# Replacements at the interface of a three-helix minibinder and a COQ10-type START domain

Target, a coenzyme Q-binding protein COQ10 START domain-containing protein from Actinomycetota: MADISSHSTQIQAPIEQVREILFNLEGYPSWSSAIKTVEVLERDSSSRPTKLTLKVEAGVLKDRPTLVYDWSKAPNEISFSLEEADLMTQMDGKYEIKDNGDDSVTVTYSLTTALSMPVPDLMRRKVEKTTIEQSLSELKQKLEG

Starting design, a minibinder of 93 residues: NIIIIVLRILRRVAIRLLDRLDREEEEEGERESERRRRRRRRMKIFVEKLLEAIEELLEKIENGDDEDEEEDRRDALELIALVLFAEEEIENN

A model of the two together, with the target as the first chain:
Amino acid sequence: MADISSHSTQIQAPIEQVREILFNLEGYPSWSSAIKTVEVLERDSSSRPTKLTLKVEAGVLKDRPTLVYDWSKAPNEISFSLEEADLMTQMDGKYEIKDNGDDSVTVTYSLTTALSMPVPDLMRRKVEKTTIEQSLSELKQKLEG
Amino acid sequence: NIIIIVLRILRRVAIRLLDRLDREEEEEGERESERRRRRRRRMKIFVEKLLEAIEELLEKIENGDDEDEEEDRRDALELIALVLFAEEEIENN
């Protein structure tokens, strides 16, 4: 079982604004440096994207994962898992959103990855941690601005 | 610039690794197990992505498009580690 990397940030914004940015998966390239493009392959009956192909960058490595999104715990959580990729064999993640009740929101991003090549765990985990922290920082900057 | 020198060395190493993988594929041909062929293909994809990253960083630095010298150094160090990992993995398998 691969370890889960998880980090949180506090964002000074109304929860509906946080949801607007976070649930707009097609808009991620405009604020997230890790995600270069998003192409929607499937949508549910509410037109929410459920399968996407992305171009992602983590450190110096690039990959093209196809992700399946689970909206069943919206609006407090969205999660995703990997269908296929060039390098990754696992990419499970989720965003959890908690209204703090004081005009701020805590967003927790959790990510587990595995590569088809057995790169050293220390290196993979460092990239994972950096990716999570950068994504949360960029989300915070987008919303607080 | 030492970052450029290092990247040029890494580029040569990456190209040599790809040539070796191609040579090994040719030598084993259809006798090779499906598991081993799949592993070589995955390693080739990995090294190809490393070469692409090396060439992009070289182009960025050589064209003066670089925004952050510290970021370039960090990326070069990461590439060194990954290329050395790939070389070790190919030699041991």

START-type domains commonly enclose a cavity for lipid-like molecules. Here the target offered a largely nonpolar surface: Leu61 on a strand, Val60 in the adjoining loop, Leu87 in another, the stretch from Ser116 to Pro120, and Met123 on the helix that follows. Charge sat at its edge, in the target's Lys62 and Asp86.

The binder covered this surface with two helices. From helix 2, its Arg42 lay against Ser116, Met43 against Met117, and Phe46 against Leu61, Leu87, Met117 and Val119. Lys49 paired with Asp86, and Glu56 with Lys62. From helix 3, Asp75, Glu78 and Leu79 met Val60, Leu82 reached Leu61 and Met123, and Phe85 covered Pro118, Val119 and Pro120.

The structures are models, and the effect of each replacement was likewise computed from the modelled interface, never measured at the bench. Each trial is compared with the reference, meaning the best design up to that point.

## Trial 1: phenylalanine 46 to alanine, glutamate 56 to methionine, glutamate 78 to aspartate

In the starting design, Phe46 filled the space between Leu61, Leu87, Met117 and Val119. Glu56 formed a salt bridge with Lys62, and Glu78 lay on Gly59 and Val60 while hydrogen-bonding to the backbone of Val60.

The modelled interface deteriorated, and the reference was unchanged. Ala46 kept only marginal contact, Met56 rested on Lys62 without the salt bridge, and Asp78 lost Val60. The missing nonpolar surface of Phe46 may have mattered, but three simultaneous replacements cannot be separated.

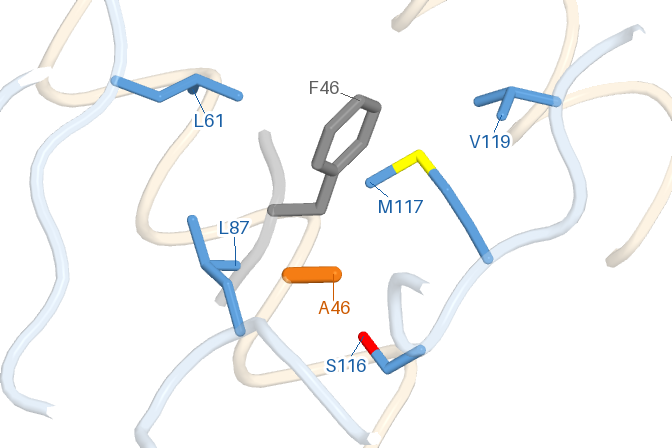
Phenylalanine 46 to alanine, with the old side chain in gray, the new one in orange and target residues Leu61, Leu87, Ser116, Met117 and Val119 in blue. Here and below, any dashes link polar atoms that lie close in one sampled model; the text goes by what most predictions agree on, which may be fewer bonds.

## Trial 2: arginine 42 to lysine, aspartate 75 to lysine, leucine 82 to tyrosine

Arg42 touched Ser116, Asp75 touched Val60, and Leu82 lay on Leu61 and Met123.

Predicted affinity was higher, so all three replacements were carried into the new reference. Lys42 and Lys75 kept their predecessors' contacts, while Tyr82 held Leu61 and Met123 and added Val60. The larger aromatic ring probably suits this nonpolar patch, though the gain belongs to the set and not demonstrably to Tyr82.

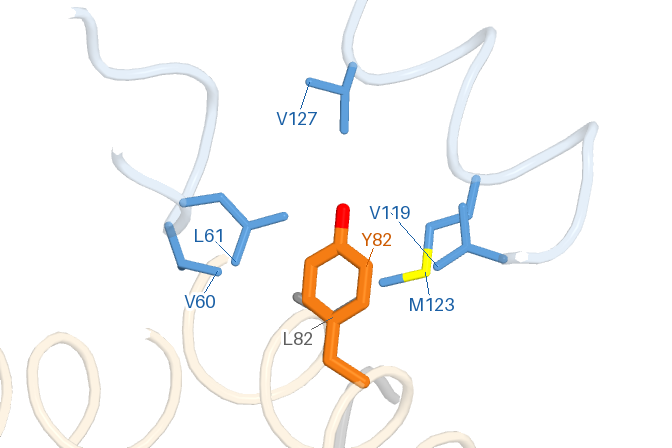
Leucine 82 to tyrosine, with target residues Val60, Leu61, Val119, Met123 and Val127.

## Trial 3: glutamate 52 to aspartate, tyrosine 82 to valine, phenylalanine 85 to tryptophan

In the reference, Glu52 came only marginally near Lys62, Tyr82 covered Val60, Leu61 and Met123, and Phe85 sat on Pro118 and Val119.

The modelled interface deteriorated, and the reference stayed in place. Trp85 spread over Met117, Pro118, Val119 and Pro120, but Val82 and Asp52 held no lasting contact with the target. Val82 is probably too small to reach what Tyr82 covered; how much each replacement cost remains unresolved.

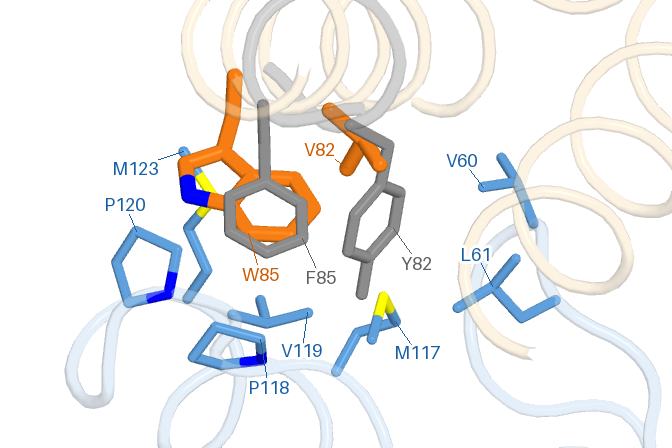
Phenylalanine 85 to tryptophan and tyrosine 82 to valine, with target residues Val60, Leu61, Met117, Pro118, Val119, Pro120 and Met123.

## Trial 4: lysine 49 to proline

Lys49, in helix 2, lay against Asp86 and Leu87 and formed a salt bridge with Asp86.

Predicted affinity was much lower, and the reference was kept. Pro49 made no steady contact with the target; the binder's Ile45 gained Leu87 and Glu89 gained Met117, without making up the loss. Proline removes the positive charge and also fits poorly within a helix, so either effect, or both, could be responsible.

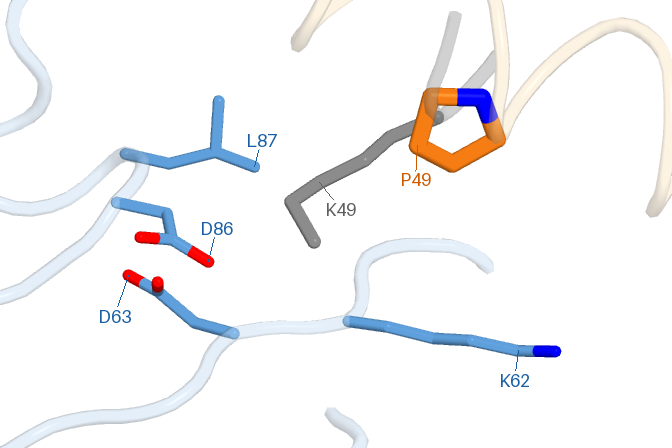
Lysine 49 to proline, with target residues Lys62, Asp63, Asp86 and Leu87.

## Trial 5: leucine 79 to lysine

Leu79, on helix 3, packed against Val60.

The modelled interface deteriorated severely, leaving the reference as it was. The model did not place this variant reliably against the target, so its new contacts cannot be read. A likely cause is the exchange of a nonpolar side chain for a charged one beside a valine.

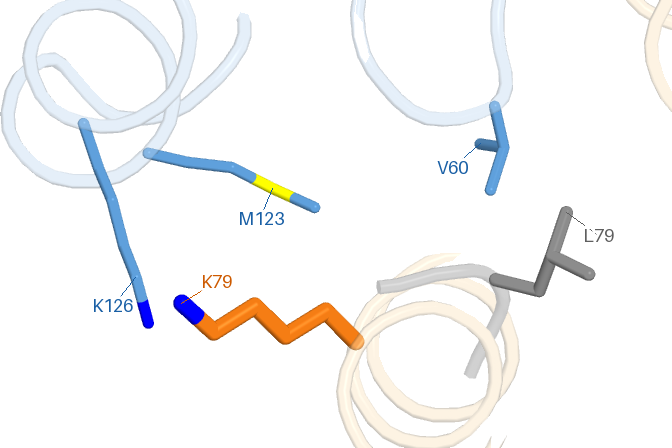
Leucine 79 to lysine, laid onto the earlier design's pose, with target residues Val60, Met123 and Lys126.

## Trial 6: lysine 42 to phenylalanine, methionine 43 to tryptophan, lysine 49 to aspartate

Lys42 touched Ser116, Met43 touched Met117, and Lys49 held Asp86 through a salt bridge while also lying on Leu87.

Predicted affinity was essentially unchanged, and the reference stood. Phe42 moved onto Leu87, Leu115 and Met117, and Trp43 stayed on Met117. Asp49 took up Lys62 and a salt bridge with the target's Arg64. Elsewhere the binder's Phe46 lost Met117 and Phe85 lost Pro118. Gains and losses may have offset one another, so no single replacement can be called neutral.

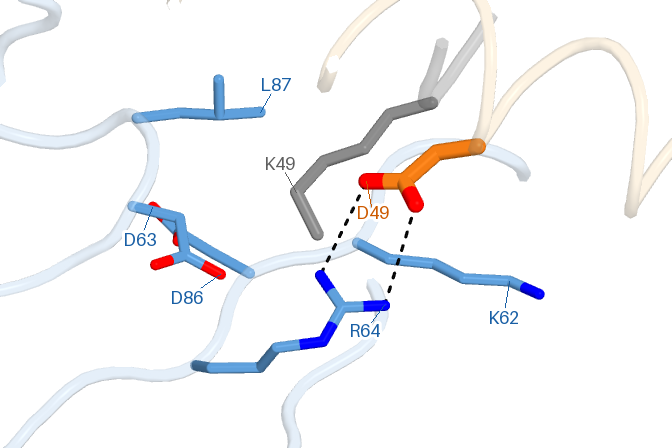
Lysine 49 to aspartate, with target residues Lys62, Asp63, Arg64, Asp86 and Leu87.

## Trial 7: tyrosine 82 to phenylalanine

Tyr82 lay across Val60, Leu61 and Met123. This replacement removed only its hydroxyl group.

The modelled interface was about as good as before, and the reference was retained. Phe82 kept all three contacts, although the binder's Phe46 lost Leu61 and Ala81 lost Met123. The ring therefore appears to matter more than the hydroxyl here.

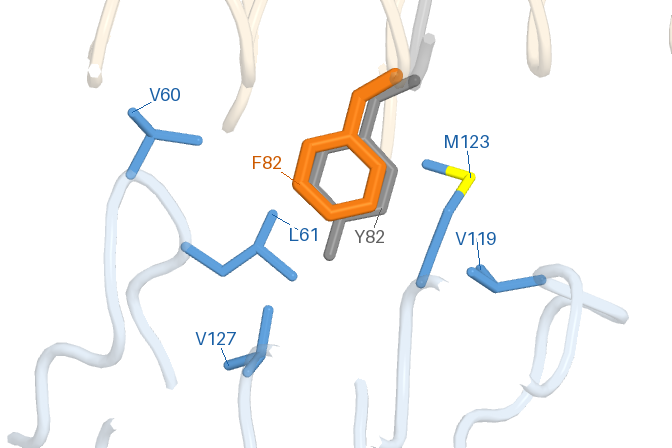
Tyrosine 82 to phenylalanine, with target residues Val60, Leu61, Val119, Met123 and Val127.

## Trial 8: glutamate 78 to asparagine, phenylalanine 85 to leucine, glutamate 89 to glutamine

Glu78 lay on Gly59 and Val60 and hydrogen-bonded to the backbone of Val60. Phe85 covered Pro118 and Val119, and Glu89 only grazed Pro118.

Predicted affinity was lower, and the reference did not change. Asn78 kept Val60 but lost the hydrogen bond, Leu85 shifted to Met117 and Pro120, and Gln89 was still at the margin. The weakened contacts at 78 and the smaller side chain at 85 are both plausible causes, which this combination cannot tell apart.

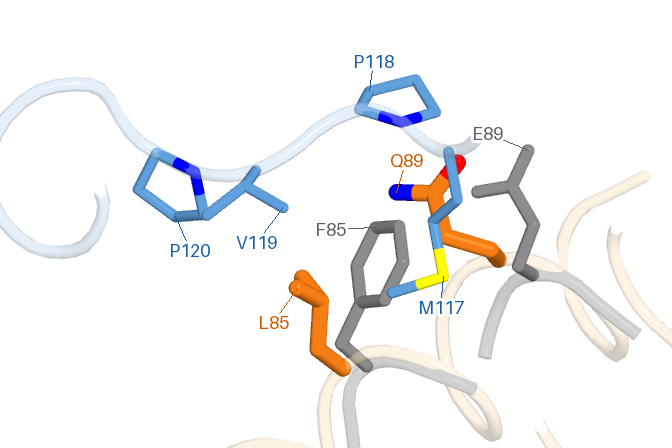
Phenylalanine 85 to leucine and glutamate 89 to glutamine, with target residues Met117, Pro118, Val119 and Pro120.

## Trial 9: glutamate 78 to aspartate

Here Glu78, with its contacts to Gly59 and Val60 and its hydrogen bond to the backbone of Val60, was replaced alone.

The modelled interface neither gained nor lost appreciably, so the reference remained. Asp78 kept Val60, gave up the hydrogen bond and formed a salt bridge with the target's Lys126. The retained negative charge probably compensated for the shorter side chain.

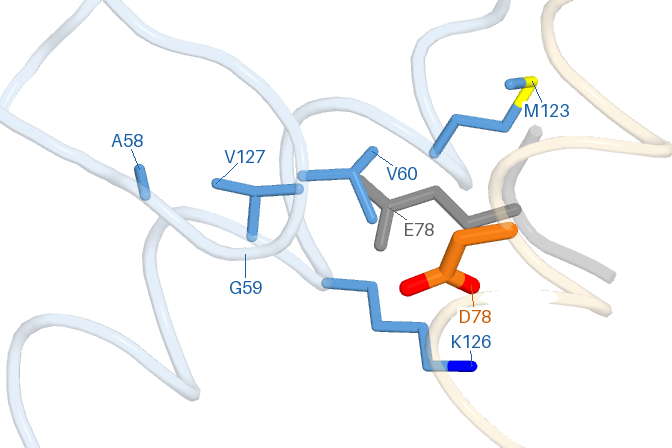
Glutamate 78 to aspartate, with target residues Ala58, Gly59, Val60, Met123, Lys126 and Val127.

## Trial 10: phenylalanine 85 to methionine

Phe85 rested on Pro118 and Val119 near the end of helix 3.

Predicted affinity was about the same, and the reference was kept. Met85 lay on Pro120 and Met123 instead, while the binder's Glu89 came to rest on Pro118. Another sizeable nonpolar side chain seems able to serve here, even without an aromatic ring.

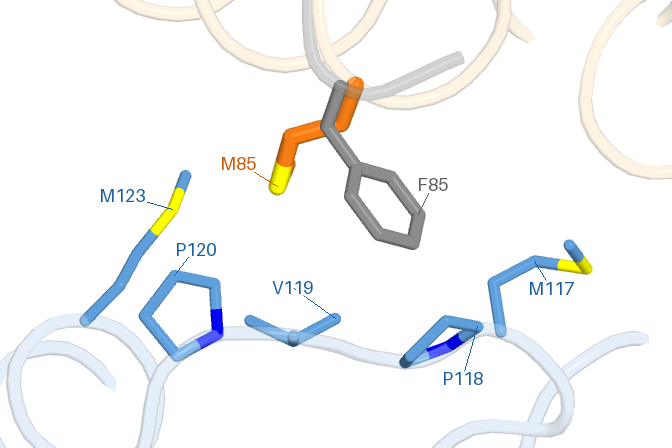
Phenylalanine 85 to methionine, with target residues Met117, Pro118, Val119, Pro120 and Met123.

## Trial 11: phenylalanine 46 to leucine

Phe46 packed against Leu61, Leu87 and Met117.

The modelled interface deteriorated, and the reference stayed. Leu46 touched the same three residues, and the binder's Ile45 and Leu50 even gained Leu87 and Leu61 respectively. The list of contacts thus does not explain the loss; the smaller, non-aromatic side chain may simply fill the space less well.

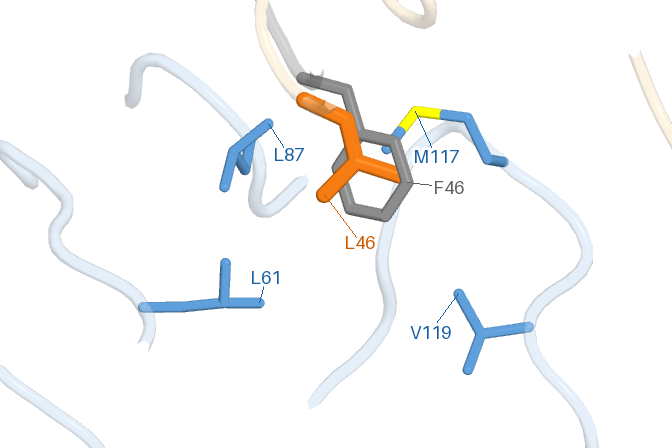
Phenylalanine 46 to leucine, with target residues Leu61, Leu87, Met117 and Val119.

## Trial 12: arginine 35 to glutamate

Arg35, on helix 2, had no steady contact with the target.

Predicted affinity hardly moved, and the reference was unaltered. Glu35 had no steady contact either. Even a reversal of charge probably counts for little this far from the target's surface.

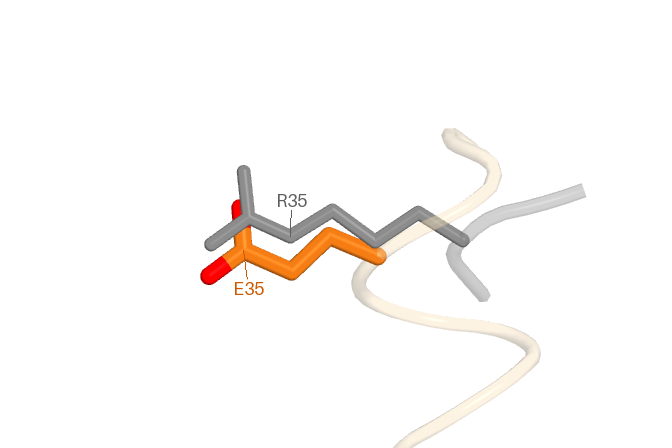
Arginine 35 to glutamate, where no target residue is close enough to be drawn.

## Trial 13: lysine 75 to tryptophan

Lys75, at the start of the binder's helix 3 contacts, lay on Val60.

The modelled interface deteriorated, and the reference held. Trp75 touched both Gly59 and Val60, so the contacts do not account for the result. One possibility is that so bulky a side chain is poorly accommodated there.

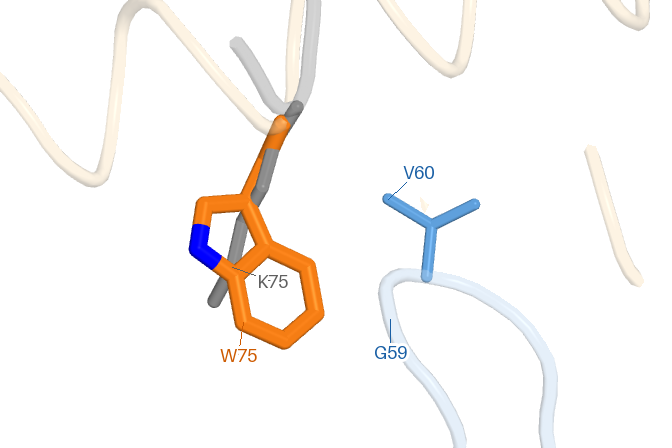
Lysine 75 to tryptophan, with target residues Gly59 and Val60.

## Trial 14: methionine 43 to isoleucine

Met43 sat against the target's Met117.

Predicted affinity stayed level, and so did the reference. Ile43 kept the contact, and the binder's Glu89 also reached Met117. One nonpolar side chain replaced another, which probably explains the small effect.

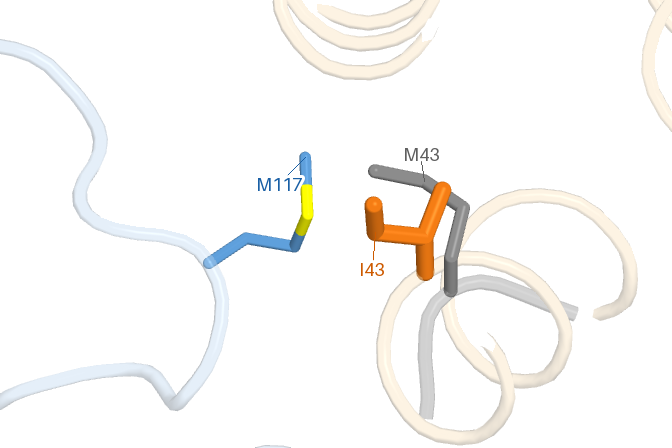
Methionine 43 to isoleucine, with target residue Met117.

## Trial 15: leucine 50 to phenylalanine

Leu50 made only slight contact with Leu61.

Predicted affinity was lower, and the reference was not replaced. Phe50 packed more fully on Leu61, but the binder's Lys49 lost its packing on Asp86. The larger ring may have disturbed its charged neighbour, at more cost than the new contact repaid.

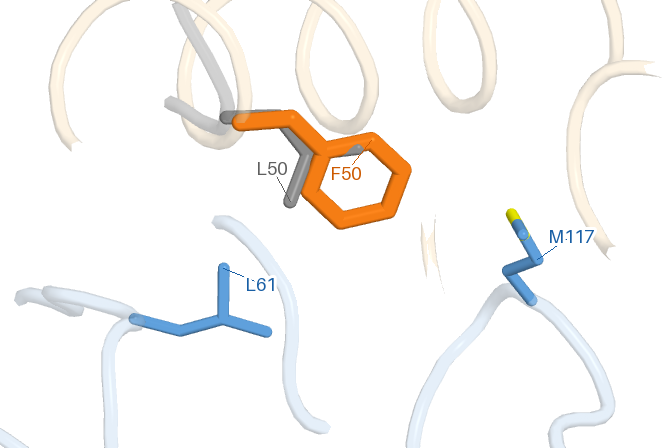
Leucine 50 to phenylalanine, with target residues Leu61 and Met117.

## Trial 16: glutamate 89 to tyrosine

Glu89, near the end of helix 3, only brushed Pro118.

The modelled interface improved, and Tyr89 was carried into the new reference beside Lys42, Lys75 and Tyr82. Tyr89 packed on both Met117 and Pro118. An aromatic ring probably suits this nonpolar loop better than a charged side chain, and as the sole replacement it accounts for the gain.

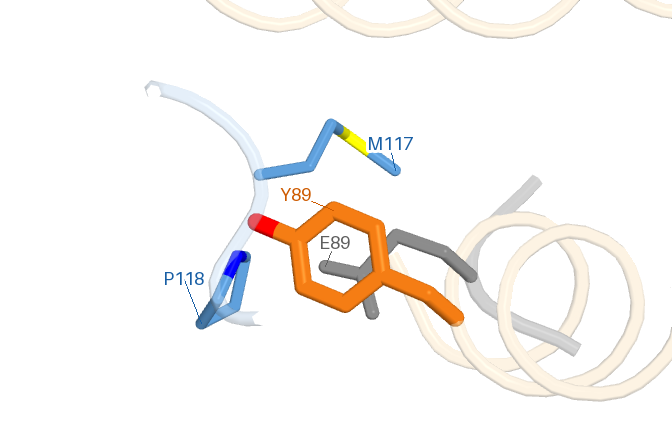
Glutamate 89 to tyrosine, with target residues Met117 and Pro118.

## Trial 17: phenylalanine 85 to tyrosine

In the new reference, Phe85 covered Met117, Pro118, Val119 and Pro120. The replacement added a hydroxyl group.

The modelled interface deteriorated, so the reference was retained. Tyr85 kept all four contacts and gained a hydrogen bond to the backbone of Pro118, while the binder's Ala81 lost Met123. Placing a polar group in such nonpolar surroundings may have cost more than the hydrogen bond returned.

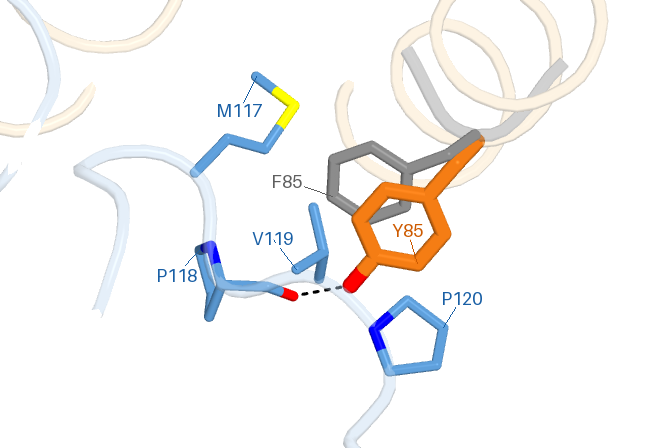
Phenylalanine 85 to tyrosine, with target residues Met117, Pro118, Val119 and Pro120.

## Trial 18: alanine 81 to glycine

Ala81 packed its small side chain on Met123.

Predicted affinity was practically the same, and the reference stood. Gly81 retained only a trace of the contact. So little nonpolar surface was removed that a small effect is unsurprising.

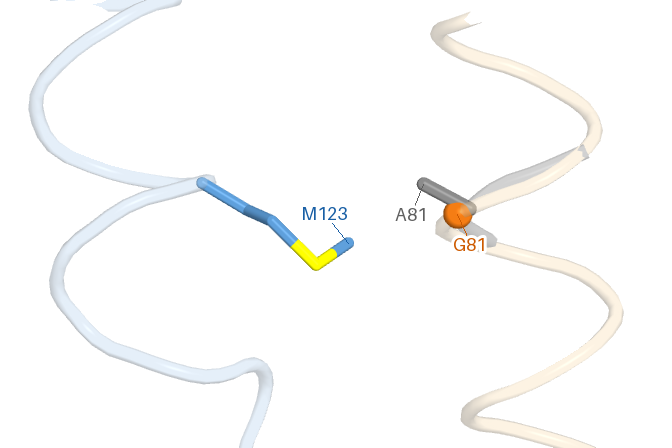
Alanine 81 to glycine, with target residue Met123.

## Trial 19: alanine 53 to arginine, tyrosine 82 to arginine, tyrosine 89 to leucine

Ala53 lay on Val60, Tyr82 covered Val60, Leu61, Val119 and Met123, and Tyr89 covered Met117 and Pro118.

Predicted affinity was far lower, and the reference was kept. The variant could not be placed dependably on the target, so no new contacts can be described. Two positive charges brought to nonpolar surface are a likely cause, but the replacements were not tested separately.

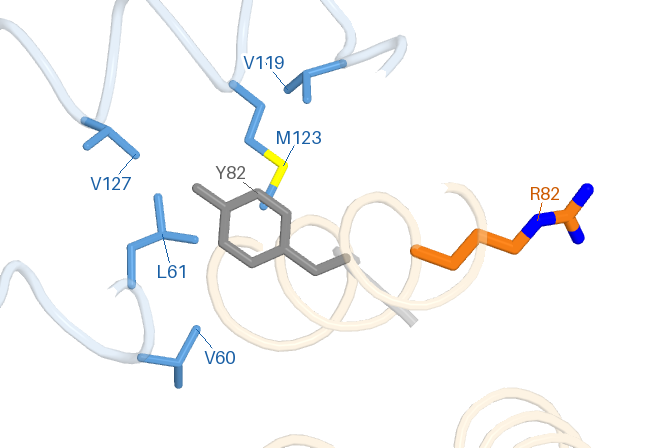
Tyrosine 82 to arginine, with target residues Val60, Leu61, Val119, Met123 and Val127.

## The final design

The best design overall was the reference set in trial 16. It differs from the start by arginine 42 to lysine, aspartate 75 to lysine, leucine 82 to tyrosine and glutamate 89 to tyrosine. Its modelled interface is far better than the starting one and is predicted with confidence.

Final design: NIIIIVLRILRRVAIRLLDRLDREEEEEGERESERRRRRRRKMKIFVEKLLEAIEELLEKIENGDDEDEEEDRRKALELIAYVLFAEEYIENN

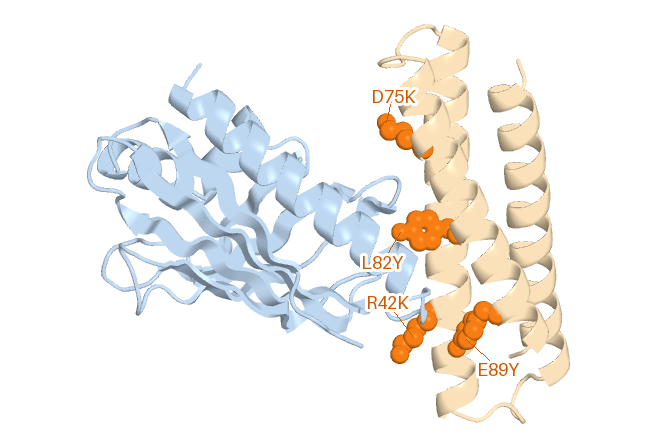
The whole final complex, with the target in pale blue, the binder in pale orange and the side chains that differ from the start as orange spheres.

## What this target wants from a binder

The predictions favor a nonpolar core with charge at its edge. Position 46 calls for phenylalanine: leucine alone was worse. Position 82 favors an aromatic ring over Val60, Leu61 and Met123, with tyrosine and phenylalanine about equal; valine and arginine appeared only in poorer combinations. At 89, tyrosine on Met117 and Pro118 is preferred to glutamate. Position 85 accepts phenylalanine or methionine, whereas tyrosine was worse. Position 43 needs only a nonpolar side chain, and 79 should keep its leucine and avoid lysine.

At the edge, Lys49 pairs well with Asp86. Proline should be avoided there, while aspartate was tolerated only alongside other replacements. Position 78 accepts glutamate or aspartate. Glu56 pairs with Lys62, but its worth was never isolated. Lysine is preferred to tryptophan at 75, and its advantage over aspartate was seen only within a set; the same doubt applies to lysine at 42.

Added bulk is no safe route to improvement, as phenylalanine at 50 showed. Positions 35 and 81 had little influence in the replacements tried. Whether any of these designs binds the real protein remains to be tested.